The starting design is an antibody Fv that sits against helices, loops and strand residues of the sulfurtransferase complex subunit TusC, from a Gammaproteobacteria bacterium. Nothing here is measured: both structures and outcomes are computed.

Target sequence: MANQMQKDENQKILTFVSRTAPYGSNRPQLCLDAALAAAVFGQDVNLVFLGDGVLQLIKDQAPQAISSKPLSSTLETLDLYGIKNIYIDQDSMTKNHLLAEDLVLDGRPAGKEVLSELFENSSAVFNL

Starting design: VH: EVQLVQSGAEVKKPGSSVKVSCKASGYTFSDSLISWVRQAPGQGLEWMGVIRLIKDRTNYAQKFQGRVTITADESTSTAYMELSSLRSEDTAVYYCARADLSSYYVLDYWGQGTLVTVSS VL: NFMLTQPHSVSESPGKTVTISCTRSSGIILEMPVQWYQQRPGSAPTTVIYENNKRPSGVPDRFSGSIDSSSNSASLTISGLKTEDEADYYCQSNESFSTHFVFGGGTKLTVL

Numbering runs sequentially along each chain. Binder residues are marked VH or VL, and unmarked residues belong to the target.

VH Arg52 forms salt bridges with Glu101 and Asp102, while CDR-H3 lies against Gln90, Thr94 and Leu99. The CDR-L1 backbone hydrogen-bonds to Gln90, and VL Phe97 in CDR-L3 rests on a largely hydrophobic patch. Each step is compared with the working design, the best variant so far.

## Step 1

Q: VH Ser102, in CDR-H3, only grazes Thr94 and His97. True or false: with VH p.Ser102Met, predicted binding falls below that of the starting design.

A: True, far below. The model finds no reliable pose, perhaps because methionine needs more room than this spot offers.

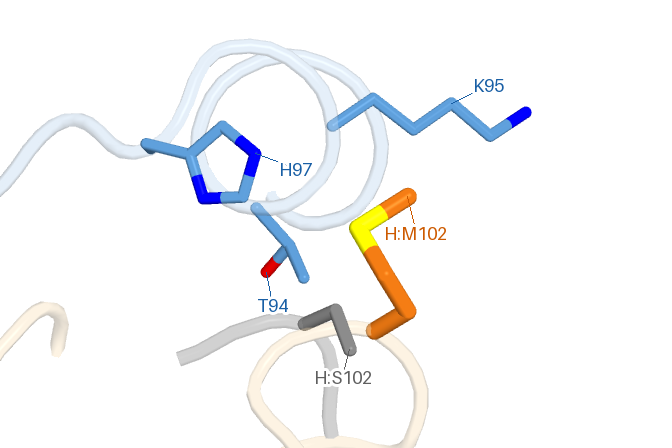
VH p.Ser102Met beside Thr94, Lys95 and His97, with the old side chain gray, the new one orange and target residues blue. Only one of the repeated predictions is pictured each time, with dashes for its possible hydrogen bonds; the description keeps to bonds found in a majority of the models.

## Step 2

Q: VL Pro33, in CDR-L1, lightly brushes Gln90. What is the expected affinity change for VL p.Pro33Arg?

A: An increase, and the mutation is kept. The arginine forms a salt bridge with Asp91, and this charge pairing probably explains the gain. Nearby, VL Leu30 picks up contact with Glu113 but loses its backbone hydrogen bond to Gln90.

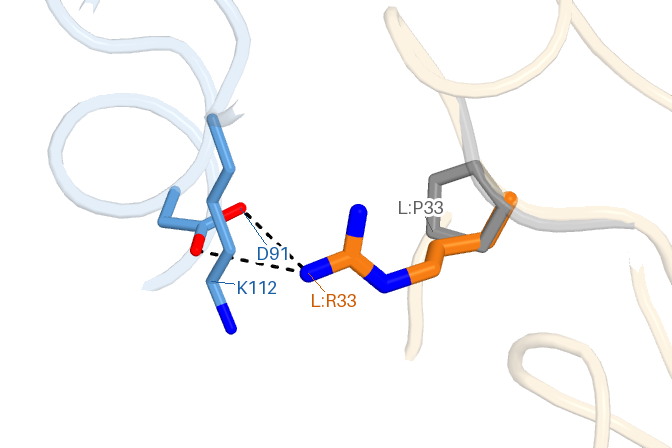
VL p.Pro33Arg with Asp91 and Lys112, the old binder overlaid on the new pose.

## Step 3

Q: VH Ser103 makes no lasting target contact. Is modelled binding impaired by VH p.Ser103Tyr?

A: No, it is about the same, and the working design keeps serine. The tyrosine just skims Thr94, apparently burying too little surface to matter, while VH Ser102 gains a hydrogen bond to His97.

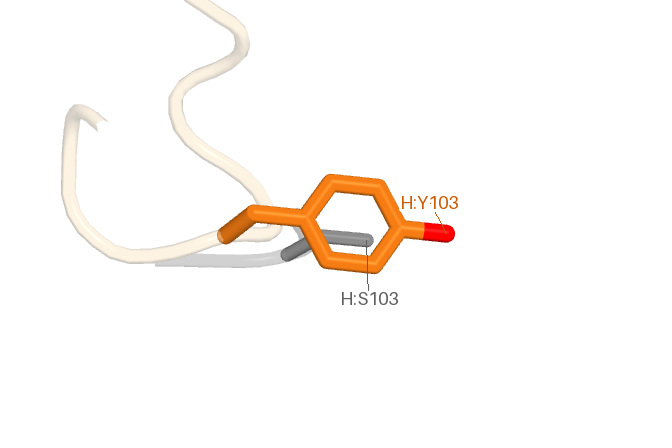
VH p.Ser103Tyr, with no target residue near enough to draw.

## Step 4

Q: VH Leu101, in CDR-H3, rests against His97. Evaluate the effect of VH p.Leu101Ile on predicted affinity.

A: Affinity increases in the model, so the mutation is carried forward. Isoleucine also lies against His97, and VL Glu31 gains contact with Val114. The contacts explain little, though branching at the beta carbon may steady the loop.

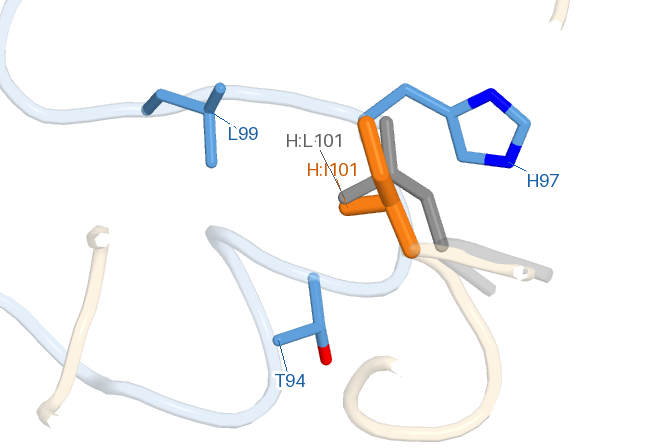
VH p.Leu101Ile near Thr94, His97 and Leu99.

## Step 5

Q: VL Ile28 has no stable contact, VL Glu31 touches Val114 and bonds to Gln90 through its backbone, and VL Ser96 hydrogen-bonds to Gln90 and touches Pro109. True or false: VL p.Ile28Arg/p.Glu31Ala/p.Ser96Asn is predicted to bind less well than the working design.

A: False; predicted binding improves, and all three are kept. VL Arg28 forms a salt bridge with Glu117, VL Ala31 retains only the backbone bond, and VL Asn96 only the Pro109 contact. VH Ile101 gains a backbone bond to His97, while VH Tyr104 leaves Asp91 for His97 and Leu99. The added charge pair may help, but no mutation can be credited alone.

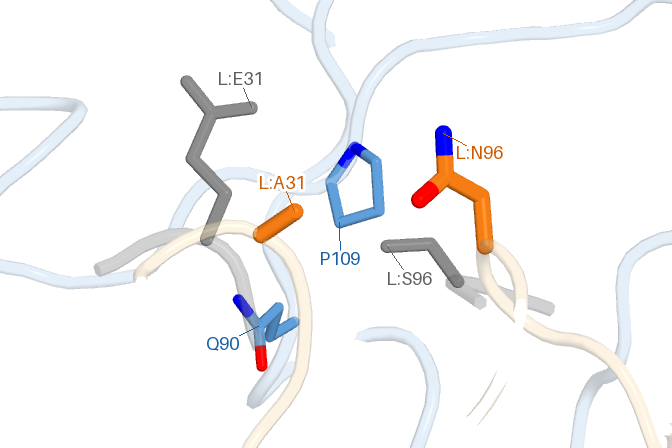
VL p.Glu31Ala/p.Ser96Asn with Gln90 and Pro109, the old binder overlaid on the new pose.

## Step 6

Q: VL Phe97 nestles among Ile88, Gln90, Met93, Ala100 and Pro109, its backbone hydrogen-bonded to that of Ala100. What affinity change is expected for VL p.Phe97Val?

A: A large decrease, and no credible pose emerges. Valine is hydrophobic too, but probably too short to cover the patch that the ring spans.

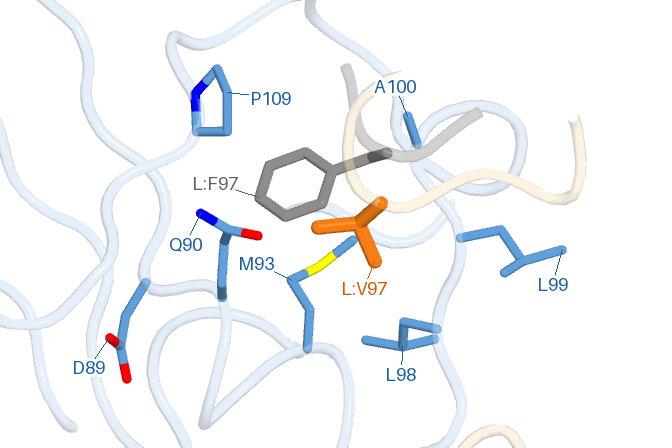
VL p.Phe97Val among Gln90, Met93, Leu99, Ala100 and Pro109.

## Step 7

Q: VL Leu30 lies against Glu113 and Val114, its backbone again bonded to Gln90. Is predicted binding impaired by VL p.Leu30Val?

A: Yes, so leucine stays. Valine holds Gln90 and Val114 but loses Glu113, suggesting that reach matters here. VH Lys55 and VH Arg57 gain salt bridges to Asp102 and Glu101 respectively, while CDR-H3 gives up contacts with His97 and Leu99.

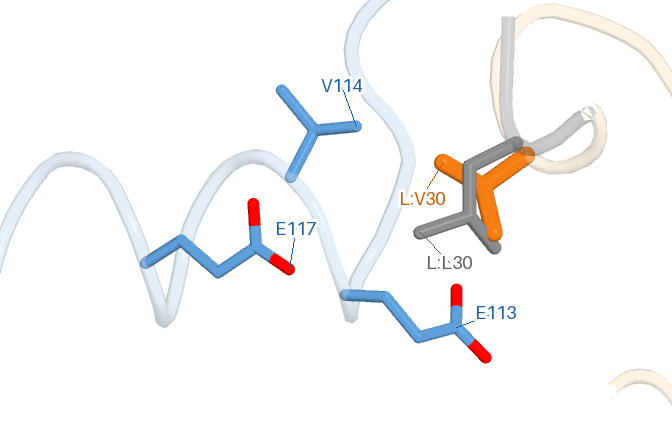
VL p.Leu30Val beside Glu113, Val114 and Glu117.

## Step 8

Q: VH Tyr104 leans on His97 and Leu99, the VL Ala31 backbone bonds to Gln90, and VL Met32 touches Pro109. Evaluate the effect of VH p.Tyr104Arg/VL p.Ala31Leu/VL p.Met32Leu on computed affinity.

A: It drops steeply, and the model cannot place the binder with confidence. Losing an aromatic ring or crowding CDR-L1 could be responsible, but the causes cannot be separated.

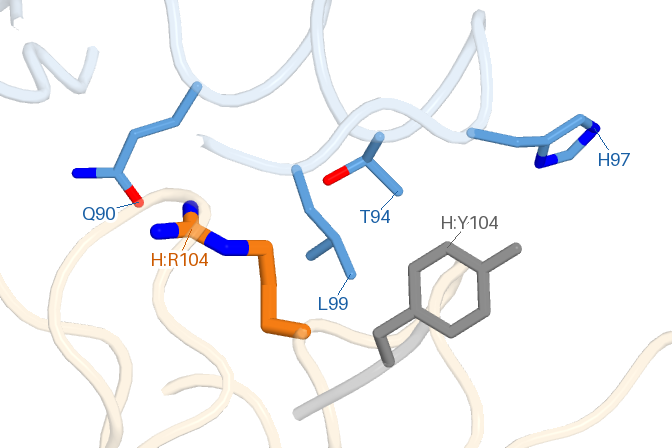
VH p.Tyr104Arg with Gln90, Thr94, His97 and Leu99, overlaid on the earlier pose.

## Step 9

Q: VH Tyr104 contacts His97 and Leu99. True or false: with VH p.Tyr104Phe, modelled binding no longer matches that of the working design.

A: False; it is about equal, and tyrosine stays. Phenylalanine settles against Gln90 and Thr94 instead, and His97 trades its hydrogen bond with VH Ile101 for one with VH Ser102. The hydroxyl appears dispensable.

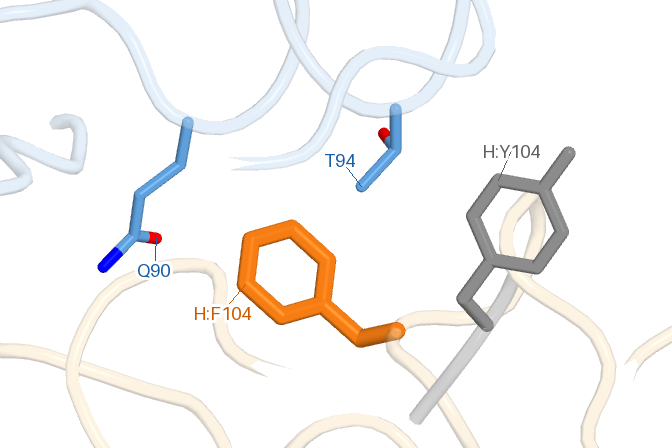
VH p.Tyr104Phe with Gln90 and Thr94, the old binder overlaid on the new pose.

## Step 10

Q: VH Lys55 skims Gln61, Glu101 and Asp102, VH Ser102 grazes Thr94 and His97, and VL Arg33 pairs with Asp91. What is the expected affinity change for VH p.Lys55Leu/VH p.Ser102Glu/VL p.Arg33Tyr?

A: A large decrease, without a dependable pose. Removing two positive charges and adding a negative one probably suits this acidic surface poorly, and bulk at VH position 102 may also contribute.

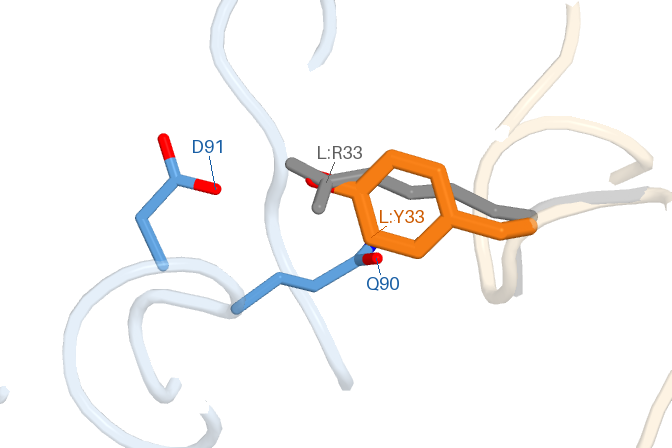
VL p.Arg33Tyr with Gln90 and Asp91, overlaid on the earlier pose.

## Step 11

Q: VL Ala31 meets the target only through its backbone bond to Gln90. Is computed binding impaired by VL p.Ala31Ile?

A: Yes, severely. That bond survives, but VH Tyr104 moves from His97 and Leu99 to Gln90 and Asp91, and VH Ile101 loses its bond to His97. A similar shift is harmless in step 9, so the contacts leave the drop unexplained. A bulky, branched side chain may fit CDR-L1 poorly here.

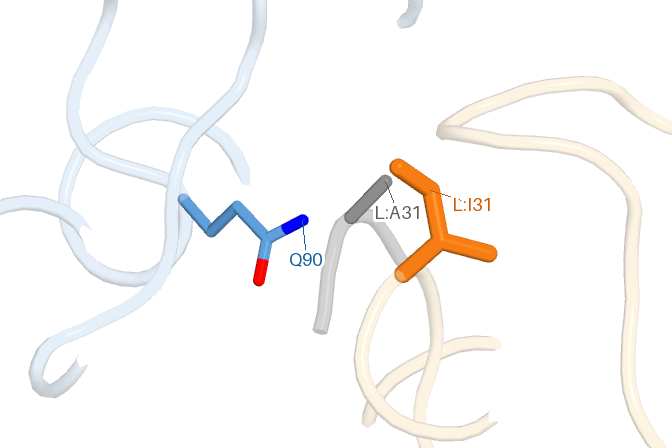
VL p.Ala31Ile next to Gln90.

## Step 12

Q: VH Arg52, in CDR-H2, pairs with Glu101 and Asp102, touches Leu99 and bonds to the His97 backbone. VL Ala31 bonds to Gln90, and VL Phe97 covers the hydrophobic patch. Evaluate the effect of VH p.Arg52Tyr/VL p.Ala31Phe/VL p.Phe97Asn on predicted affinity.

A: It falls sharply, and no convincing pose remains. Lost salt bridges, added bulk in CDR-L1 and a polar residue on the patch are all plausible causes.

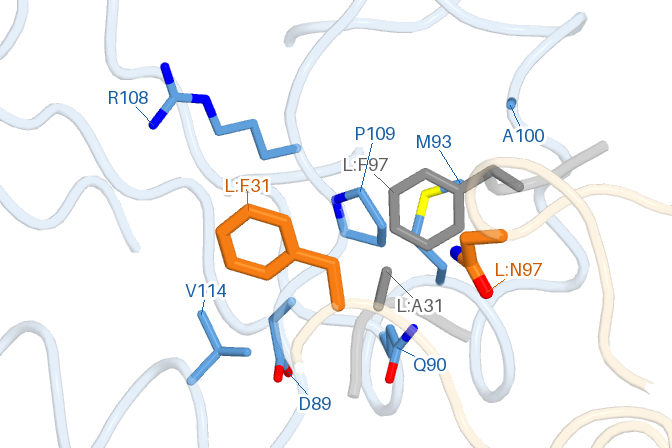
VL p.Ala31Phe/p.Phe97Asn near Gln90, Met93, Ala100, Pro109 and Val114.

## Step 13

Q: VH Ile101 touches His97 and hydrogen-bonds to it through the backbone. True or false: VH p.Ile101Thr is expected to bind less well than the working design.

A: False; expected binding is much the same, and isoleucine stays. Threonine preserves both contacts. Both residues are beta-branched, unlike leucine, so shape may matter more here than hydrophobicity.

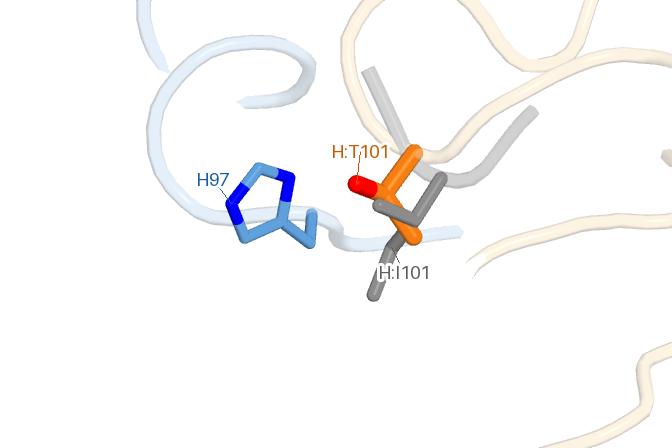
VH p.Ile101Thr next to His97.

## Step 14

Q: VH Ser102 brushes Thr94 and His97, VL Leu30 contacts Gln90, Glu113 and Val114, and VL Phe97 occupies the hydrophobic patch. What affinity change is expected for VH p.Ser102Arg/VL p.Leu30Ile/VL p.Phe97Tyr?

A: A large decrease, leaving the pose uncertain. Arginine may crowd CDR-H3, isoleucine may lack reach, or the tyrosine hydroxyl may be costly to bury. None is tested alone.

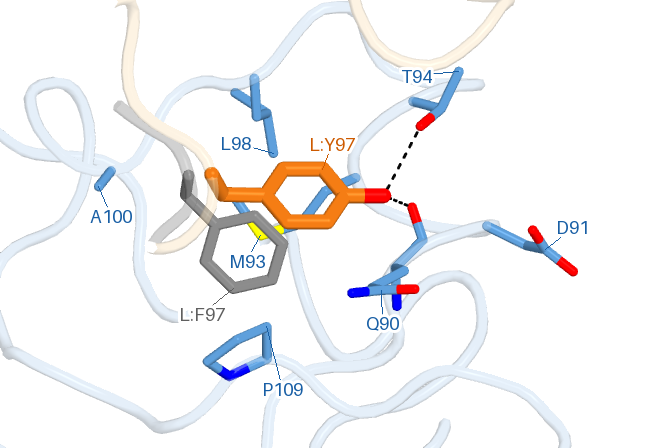
VL p.Phe97Tyr among Gln90, Met93, Thr94, Ala100 and Pro109.

## Step 15

Q: VH Arg52 engages His97, Leu99, Glu101 and Asp102. VH Tyr104 touches His97 and, like VH Tyr105, Leu99. Is predicted binding impaired by VH p.Arg52Pro/p.Tyr104Leu/p.Tyr105Ser?

A: Yes, greatly. The proline and serine make no persistent contact, the leucine scarcely reaches Leu99, and VH Ile101 loses its bond to His97. VH Lys55 picks up Asp102 and the His97 backbone, apparently too little to replace the lost charge pairing and aromatic packing.

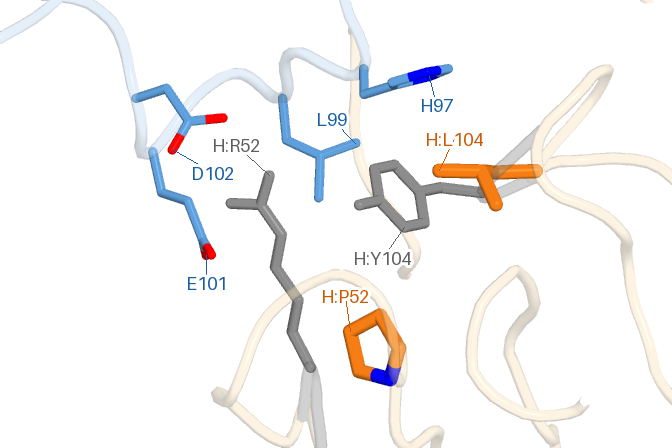
VH p.Arg52Pro/p.Tyr104Leu with His97, Leu99, Glu101 and Asp102.

## Step 16

Q: VL Phe97 spans the patch around Ile88, Met93 and Pro109. Evaluate the effect of VL p.Phe97Lys on modelled affinity.

A: It decreases greatly, with no trustworthy pose. A flexible, charged side chain is probably a poor substitute for a flat ring on this mostly nonpolar surface.

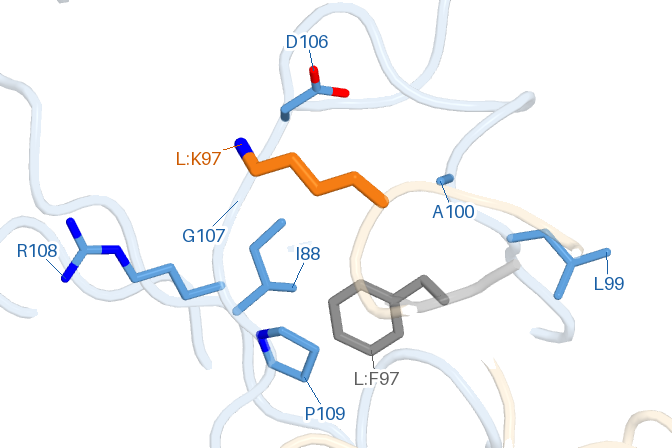
VL p.Phe97Lys with Ile88, Leu99, Ala100 and Pro109, overlaid on the earlier pose.

## Step 17

Q: VL Leu30 and VL Ala31 bond to Gln90 through their backbones, the leucine also touches Glu113 and Val114, and VL Arg33 pairs with Asp91. True or false: VL p.Leu30Thr/p.Ala31Gln/p.Arg33Gln weakens predicted binding.

A: True, by a wide margin. VL Gln31 keeps its backbone bond, but VL Thr30 and VL Gln33 merely graze Gln90, and CDR-H3 shifts much as in step 11. The lost packing and salt bridge probably contribute, as may the larger residue at VL position 31.

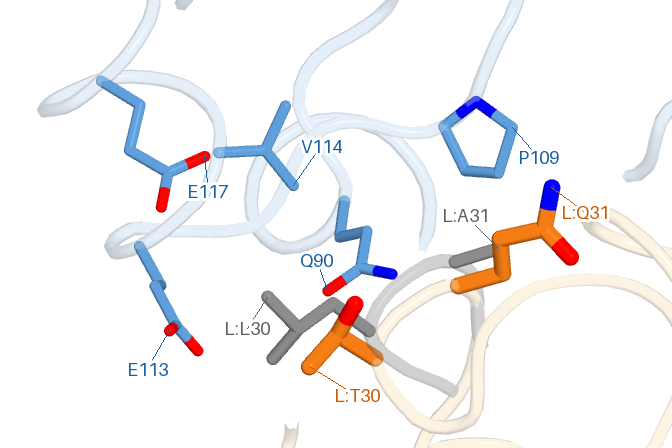
VL p.Leu30Thr/p.Ala31Gln near Gln90, Pro109, Glu113, Val114 and Glu117.

## What the predictions favor

The best design is the one from step 5, carrying VH p.Leu101Ile and VL p.Ile28Arg/p.Glu31Ala/p.Pro33Arg/p.Ser96Asn. It is predicted to bind far better than the start, and its interface is modelled with confidence.

Final design: VH: EVQLVQSGAEVKKPGSSVKVSCKASGYTFSDSLISWVRQAPGQGLEWMGVIRLIKDRTNYAQKFQGRVTITADESTSTAYMELSSLRSEDTAVYYCARADISSYYVLDYWGQGTLVTVSS VL: NFMLTQPHSVSESPGKTVTISCTRSSGRILAMRVQWYQQRPGSAPTTVIYENNKRPSGVPDRFSGSIDSSSNSASLTISGLKTEDEADYYCQSNENFSTHFVFGGGTKLTVL

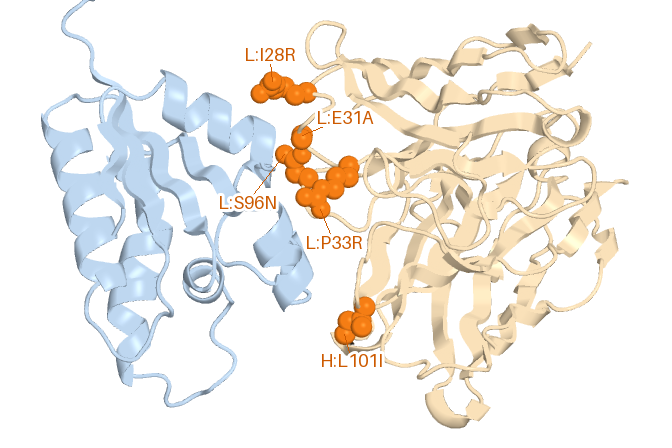
The whole final complex, with the target pale blue, the binder pale orange and side chains that differ from the start as orange spheres.

The predictions favor an aromatic anchor flanked by positive charges. VL Phe97 covers the hydrophobic patch, while VH Arg52 pairs with Glu101 and Asp102, VL Arg33 with Asp91, and VL Arg28 with Glu117. Of these arginines, only VL Arg33 has its benefit isolated.

Around that core, the model prefers leucine at VL 30 to reach Glu113 and Val114, and alanine at VL 31, where the backbone makes the contact. A beta-branched residue suits VH 101, and either tyrosine or phenylalanine serves at VH 104. VH 103 accepts serine or tyrosine.

The predictions argue against shrinking or charging VL Phe97, shortening VL Leu30, and adding bulk at VH 102 or VL 31. On the evidence of combined mutations, they also disfavor removing the positive charges that face the target's acidic residues.